The target was the iron-sulfur cluster assembly SufBD family protein PH0883 from Pyrococcus horikoshii.

Target sequence: MLLNGEDGSMTIKINHVKEYEALVEIYKKEGLDTSLFGNRIAAIIISGDKIIGLNSVPGVKIRGEEVENGVKADIEIADNVKLPFPIHLCTGYLRSEGYQKVIFNIKIGKNSIVKFTSHCIFPYAKDFSHEALTSIKVGENSWVSYEDEHIHGEGVRMISKTEIELNKNARYTGKFSLTKHRAKELKLEMIANLGERSVLELESKVKAVKDDSVEVREVAYLKGAYSRANLKSTVIAFDEARANVVNEAYGFGDYAKGHVECHEIVKGNADVQTVPLLRVKNDKAELTHEASIGRINEAQLMQLMAKGLTDEEATELIIRGLLGEY

Starting nanobody, numbered sequentially along the chain: EVQLVESGGGLVQPGGSLTLSCAASGFTFSSYVLAWYRQAPGKKRELVAGITSGGSTVYMDSVKGRFTISRDNAKNSVYLQMNSLRAEDTAVYYCAAKLWYRGSYDYWGQGTLVTVSS

The two are predicted to dock like this:
């Protein structure tokens, strides 16, 4: 059920009340913000292939369609919309096995300021495949932030592809985080096309443990004059995990400016590979790259533990030092 | 089955010495960090000394210069030489082993009591 009104009418549709309540409880348990389920929050709440919650607010139209093995949603933000609260995208799967595909098409009008908070909630997954396709088109002079934090069980195979188009003077800040739960198998791809004077900031942070396999690809096409991009990827890999991170920037526009930043932290036998690909296609464009590779040292860890820290506390302290975070 | 068996504890006078031994079986000993922990009554368990798979050693501040940890990979054993013992060294001493990159110790012994009393 979709709201087509422009006057701010809201209709909350809650199907499968038990699953809805289970998602709220998972948010509480994991320390996520439960106010995102409030009636002033534009939201789509998905469990499996069902839309179990849907709410629109003035200036935001959300249309969802249940499809085989998933949901397709169109999210439209009107021109001149400045939202005081985030738009909530909740993608849940509460079974241990299966497959889910979610497609989000997001279009932001001109002169708008919006924040998205997205969560994928798969806490019981043991043999589960998730495919996410997201298209985000940001109108002129609009500012979008998109924060995505995941809760996974032990057996998730995830493929996520996001395409971002920034019109003139548009700004997009995106953050992805999967650090508290098992990645297992993760493939992330984010591709952005930057118009004139647009600004892109992408940050991804992934922790890989045990035998996890992680692939991250972030690409910025700085097509417009004076476009700017900053791509930051942080991978923390333990045990026997494998990670491959590719950050790409292509400088086409006059005075385009891009920065790619890759940080990797290794503990144990993990294998992490990071590859910057910078291609300047205009002699007035400037692309730069920064990388750091830190390996947690066995002796350093033991010295901190001898001072009374647990292994976890000592490890976190070393990671913060290697990342320059105090 | 994995076992860590401590021995060598006992009663000793202040200023005396003891050698603790820990015999290990059931895992690839040479790949593990070995450590001695102690727990006095009413106190939290604390790391006393550790030795990496490569032989590097660490000590808590209060035992530096008095205690020496060593390992013999051929005998699957780790040792703690304790000299200049003080009353505050009285505790149950535990042998522990882990792969260095794991968050917790994989294996613990049952403990051996060291009492330092006149």
């Amino acid at each position: 059920m979709l709201l087509n009104g422009e006057d701010g009418s809201m209709t909350i549709k809650i199907n499968h009340v038990k699953e809805y309540e289970a998602l709220v409880e998972i948010y509480k348990k994991e320390g996520l913000d439960t106010s995102l389920f409030g009636n002033r929050i534009a939201a789509i709440i998905i469990s499996g292939d069902k839309i179990i919650g849907l709410n629109s607010v003035p200036g935001v139209k959300i249309r969802g369609e249940e499809v085989e093995n998933g949901v397709k949603a169109d999210i439209e933000i009107a021109d001149n919309v400045k939202l005081p609260f985030p738009i909530h995208l909740c993608t849940g799967y509460l079974r241990s096995e299966g497959y889910q595909k979610v497609i989000f098409n997001i279009k932001i009008g001109k002169n708008s300021i919006v924040k998205f908070t997205s969560h994928c909630i798969f806490p019981y997954a043991k043999d589960f495949s998730h495919e996410a396709l997201t298209s985000i088109k940001v109108g002129e002079n609009s500012w979008v932030s998109y924060e995505d934090e995941h809760i996974h069980g032990e057996g998730v195979r995830m493929i996520s592809k996001t395409e971002i188009e920034l019109n003139k003077n548009a700004r997009y800040t995106g953050k992805f985080s999967l650090t508290k739960h098992r990645a297992k198998e993760l493939k992330l791809e984010m591709i952005a096309n930057l118009g004139e004077r647009s600004v892109l900031e992408l940050e991804s942070k992934v922790k890989a443990v045990k035998d996890d396999s992680v692939e991250v690809r972030e690409v910025a096409y700085l097509k417009g004059a004076y476009s700017r991009a900053n791509l930051k990827s942080t991978v923390i890999a333990f045990d026997e995990a494998r990670a491959n991170v590719v950050n790409e920037a292509y400088g086409f526009g006059d005075y385009a400016k891009g920065h790619v930043e890759c940080h990797e932290i290794v503990k144990g036998n993990a294998d992490v590979q990071t590859v910057p690909l910078l291609r300047v296609k205009n002699d007035k464009a400037e692309l730069t790259h920064e990388a750091s590779i830190g390996r947690i040292n066995e002796a350093q860890l033991m010295q901190l533990m001898a001072k009374g820290l647990t292994d976890e506390e000592a490890t976190e302290l070393i990671i913060r030092g290697l990342l320059g975070e105090y | 089955e994995v076992q860590l068996v401590e021995s060598g504890g006992g009663l000793v006078q202040p200023g005396g010495s003891l050698t603790l031994s820990c015999a290990a079986s059931g895992f690839t000993f040479s790949s593990y960090v070995l450590a001695w922990y102690r727990q006095a009554p009413g106190k939290k368990r604390e790391l006393v000394a550790g030795i990496t798979s490569g032989g590097s050693t660490v000590y808590m501040d209060s035992v530096k210069g008095r205690f020496t940890i060593s390992r013999d990979n051929a005998k699957n054993s780790v040792y703690l030489q304790m000299n200049s013992l003080r009353a505050e060294d009285t505790a149950v001493y535990y042998c522990a082993a882990k792969l260095w990159y794991r968050g917790s110790y994989d294996y613990w012994g049952q403990g051996t009591l060291v009492t330092v009393s006149s």

All structures and outcomes described here were computed, and none was measured by experiment.

The first candidate, bearing V33A+A97K+K98I, was predicted to underperform the starting design. Neither nanobody had a reliable placement on the target, so contacts could not explain the effect of these CDR1 and CDR3 edits.

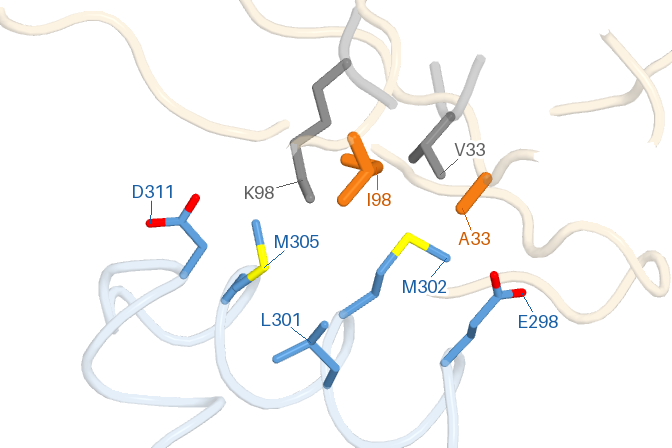
Binder edits K98I and V33A, with old side chains gray, new ones orange, and target residues E298, L301, M302, M305 and D311 blue. These views use one predicted model apiece and draw its polar contacts as dashes; only those that persist from model to model count as bonds in the text.

With Y59H+R102N, the modelled interaction was undermined. The edits shrank a CDR2 aromatic ring and removed a CDR3 charge, but there was again no trustworthy pose to interpret.

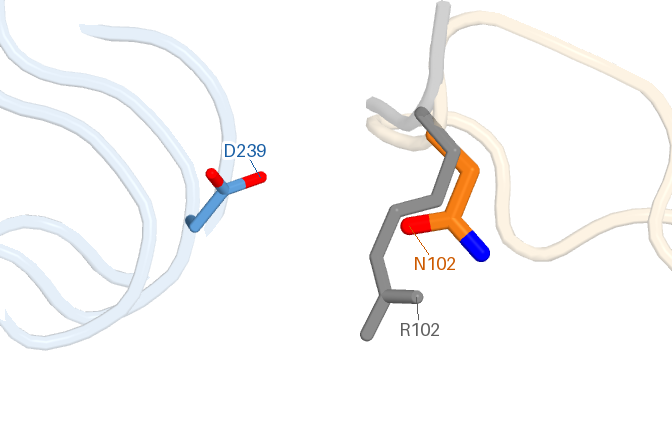
Binder edit R102N with target D239.

The G103Y substitution reduced predicted affinity for the target. Replacing a flexible CDR3 glycine with a bulky ring left the placement uncertain, and the starting design remained the running best.

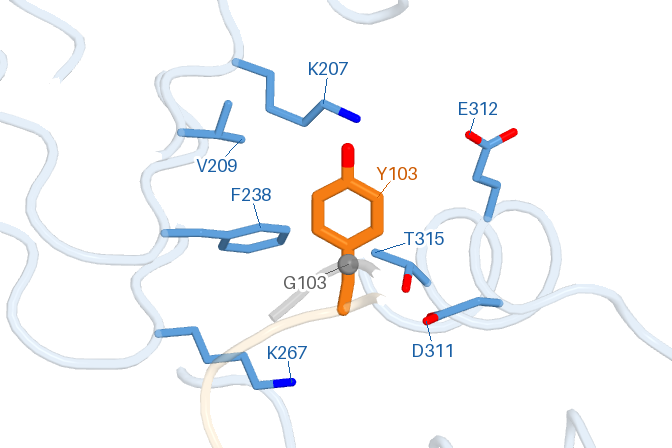
Binder edit G103Y, with the old binder overlaid on the new pose and target residues including F238, K267, D311 and E312.

For V33A+Y105F, the model gave improved binding, and this candidate became the running best. A defined pose emerged, with binder A33 in CDR1 against target M302 and binder F105 in CDR3 against target M305. These methionines lie about a helical turn apart, offering a greasy surface that plausibly suited a methyl group and a ring without its hydroxyl. Neither edit could take sole credit.

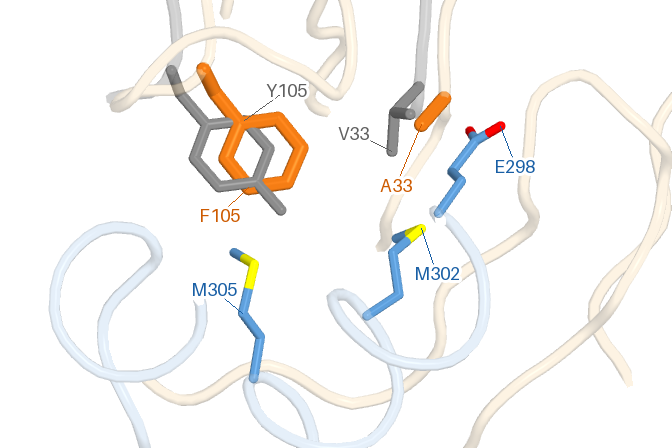
Binder edits V33A and Y105F with target E298, M302 and M305.

Once A35G+S56R+F105W was added, binding was expected to be better, and all three edits were carried forward. In CDR2, R56 rested against target A299, which serine had only grazed. Binder W105 kept the contact with target M305, offering it a broader ring, while position 35 had no persistent partner before or after. Elsewhere, the backbone of binder Y59 gained a hydrogen bond to target Q303, and binder V58 lost contact with target A306. Fuller packing may have helped, though the edits were not separated.

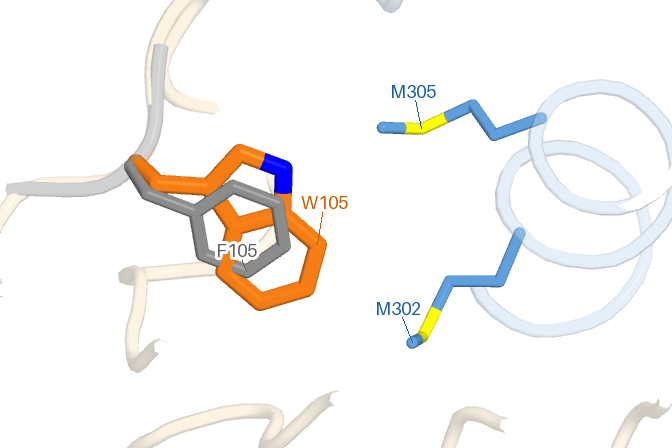
Binder edit F105W with target M302 and M305.

The binder bearing R56T+D61E was predicted to perform like the running best and was not kept. Threonine lay against target A299 as arginine had, suggesting that this contact needed neither length nor charge. Framework position 61 made no lasting contact with either acid. Binder Y59 lost its hydrogen bond, perhaps offset by binder V58 and W105 meeting target A306 and M302, respectively.

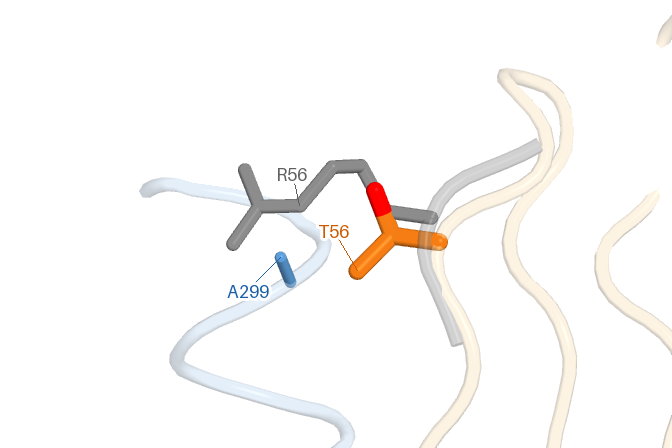
Binder edit R56T with target A299.

Owing to R56T+W100F, the computed interaction was weakened. In CDR3, W100 had spread across target K267, G268, I296, E298 and L301, whereas phenylalanine reached only E298. The backbone hydrogen bonds from binder Y59 to target Q303 and from binder Y101 to target K267 also disappeared. Since T56 still met target A299 and had just been tolerated, the smaller ring was the likelier cause.

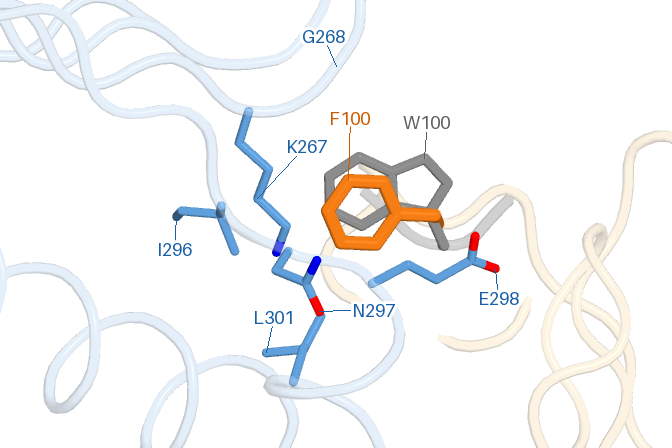
Binder edit W100F with target K267, G268, I296, N297, E298 and L301.

The A33N+I51K+W100R+R102Y substitutions sharply reduced predicted affinity, and the nanobody could no longer be placed reliably. Binder I51 had only brushed target M302, as binder R102 had target K267 and D311, but A33 and W100 had been properly packed. Putting polar or charged groups at those packed sites probably hurt, although any of the four edits could have contributed.

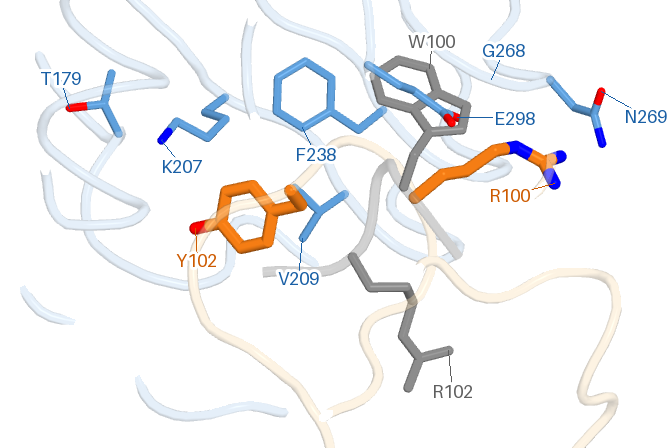
Binder edits W100R and R102Y with target residues including F238, G268, N269 and E298.

The model returned improved binding for A33T+R56T+G103P+S104G, which became the running best. Binder T33 stayed against target M302 and added a hydrogen bond to target E298, while T56 preserved the contact with target A299. In CDR3, P103 leaned on target E312, where glycine had merely skimmed D311, and the backbone of G104 formed a hydrogen bond to target D311, where serine had had no stable partner. Proline followed by glycine often favors a turn, which may have presented that backbone.

Binder W105 also reached target M302. The net gain came despite the loss of the binder's Y59 and Y101 backbone hydrogen bonds and of W100's contact with target L301.

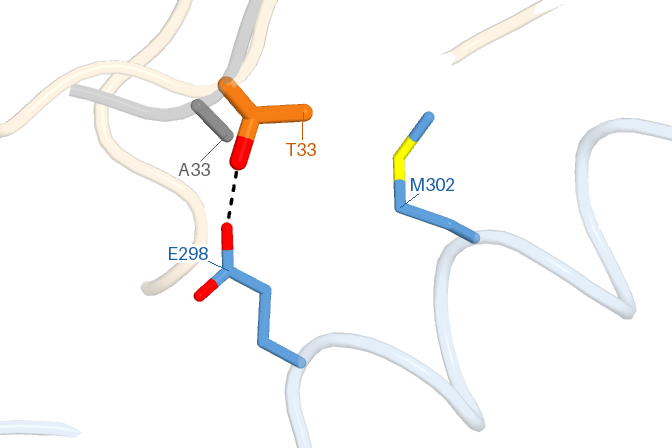
Binder edit A33T with target E298 and M302.

With G50W+Y101K+P103H, binding was expected to be far poorer, and no dependable pose remained. Binder G50 had sat just within reach of target M302, so tryptophan may have crowded the helix. The other edits removed the tyrosine lying on target K267 and G268 and the proline against target E312. The damage could not be assigned to any one of them.

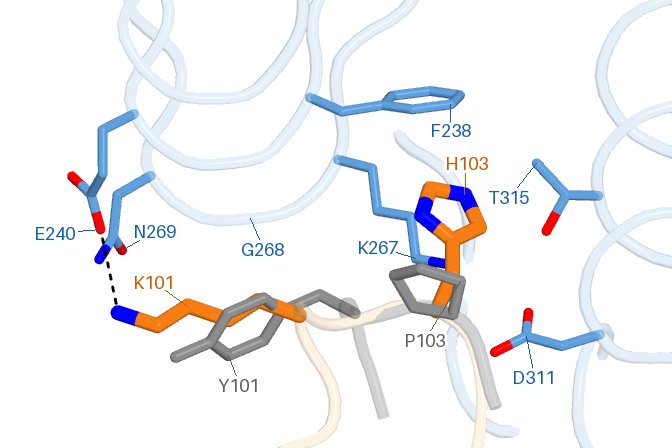
Binder edits Y101K and P103H with target residues including E240, K267, G268 and D311.

The candidate bearing T33A+Y101F underperformed the running best in the prediction. Alanine still touched target M302 but could not hydrogen-bond to target E298, while phenylalanine retained tyrosine's contacts with target K267 and G268. That pointed to the missing hydroxyl at binder position 33, without excluding a role for the tyrosine's.

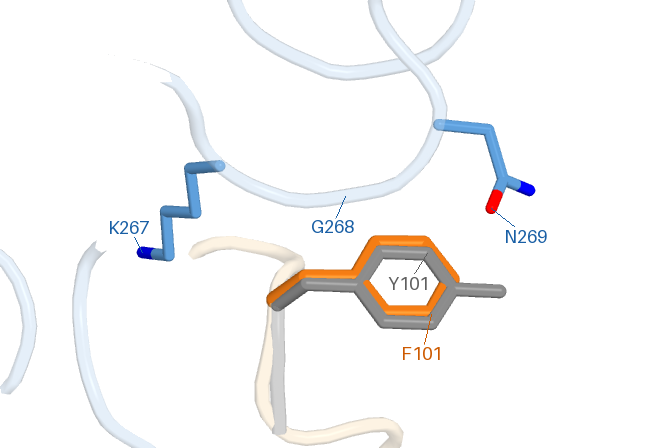
Binder edit Y101F with target K267, G268 and N269.

With T33A+Y101H, the modelled interaction was also undermined. The hydrogen bond from binder position 33 to target E298 was again absent, and the smaller, more polar histidine left target G268 and scarcely reached K267. Both losses may have mattered.

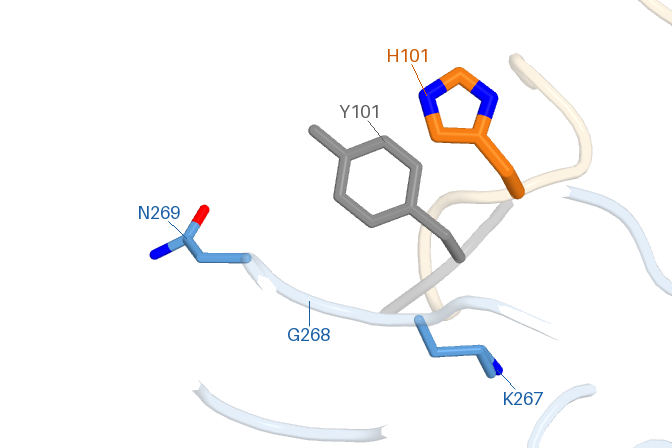
Binder edit Y101H with target K267, G268 and N269.

The T33S substitution was about neutral for predicted affinity, so threonine stayed. Serine maintained both the hydrogen bond to target E298 and the contact with target M302. Taken with the alanine candidates, this suggested that threonine's hydroxyl mattered more than its methyl group.

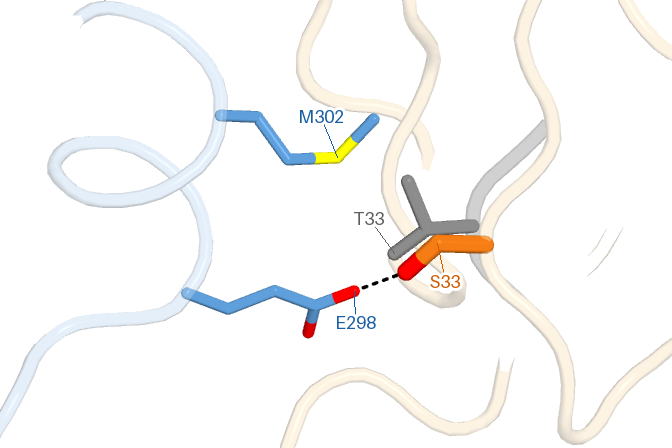
Binder edit T33S with target E298 and M302.

For T33S+S53R+K64E, the model gave essentially unaltered binding, and the running best stood. In CDR2, R53 kept the backbone hydrogen bond to target E298 and replaced serine's side-chain hydrogen bond with packing and a salt bridge to that glutamate. Binder Y101 gained contact with target D239 and a hydrogen bond to target E240. Binder S33 still bonded to E298 but slipped away from target M302, possibly cancelling those gains. Framework position 64 had no lasting partner in either form.

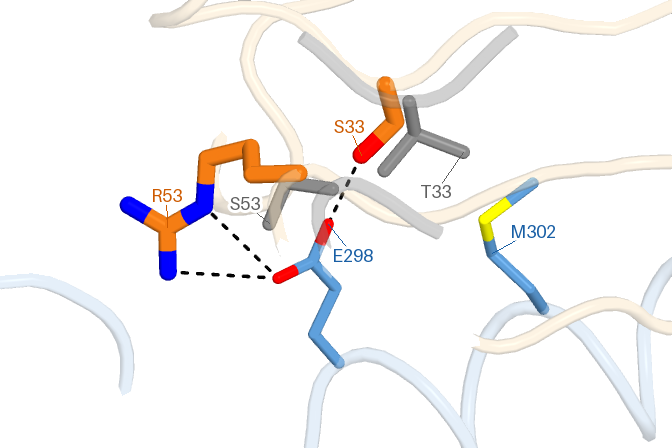
Binder edits T33S and S53R with target E298 and M302.

With S31K+S53R+K64E, binding was expected to be slightly better, and these edits were kept. Binder R53 again paired its positive charge with target E298, and binder Y101 again reached target D239, but this time T33 remained against target M302. Neither position 31 in CDR1 nor position 64 engaged the target consistently, before or after. The small gain might reflect the salt bridge alongside intact threonine packing, though an indirect effect of K31 or E64 was possible.

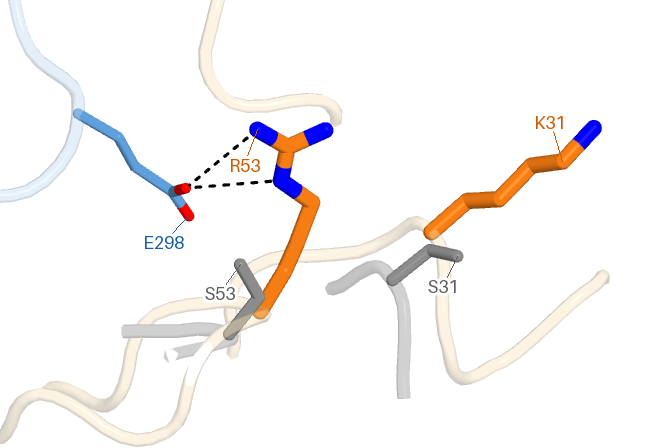
Binder edits S53R and S31K with target E298.

This last candidate was the overall best, differing from the start by S31K+V33T+A35G+S53R+S56T+K64E+G103P+S104G+Y105W. It was predicted to bind far better than the starting nanobody, with moderate confidence in the modelled interface.

Final sequence: EVQLVESGGGLVQPGGSLTLSCAASGFTFSKYTLGWYRQAPGKKRELVAGITRGGTTVYMDSVEGRFTISRDNAKNSVYLQMNSLRAEDTAVYYCAAKLWYRPGWDYWGQGTLVTVSS

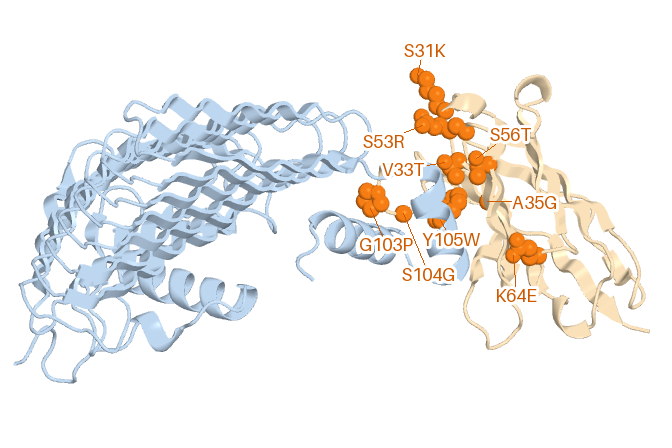
The whole final complex, with the target pale blue, the binder pale orange and side chains that differ from the start as orange spheres.

Overall, the predictions favored a binder that covered the target helix from E298 to K307 and paired with the charges around it. At target E298, they favored a small hydroxyl-bearing residue at binder position 33, with serine or perhaps preferably arginine at 53. Target M302 and M305 suited a large aromatic at binder position 105. Binder L47, T52 and V58 supplied further packing along the helix, and either threonine or arginine served at 56.

In the rest of CDR3, the preferred arrangement was tryptophan at 100 and tyrosine at 101 around target K267, with proline and glycine at 103 and 104 beside target E312 and D311. Salt bridges from binder D61, K98 and R102 to target K307, D311 and E240, respectively, completed the final model, although none was tested alone. The predictions argued against shrinking W100 or removing the hydroxyl at 33, and against charge at 100 or 101 or bulk at 50, with the caution that each of these was tried only alongside other edits.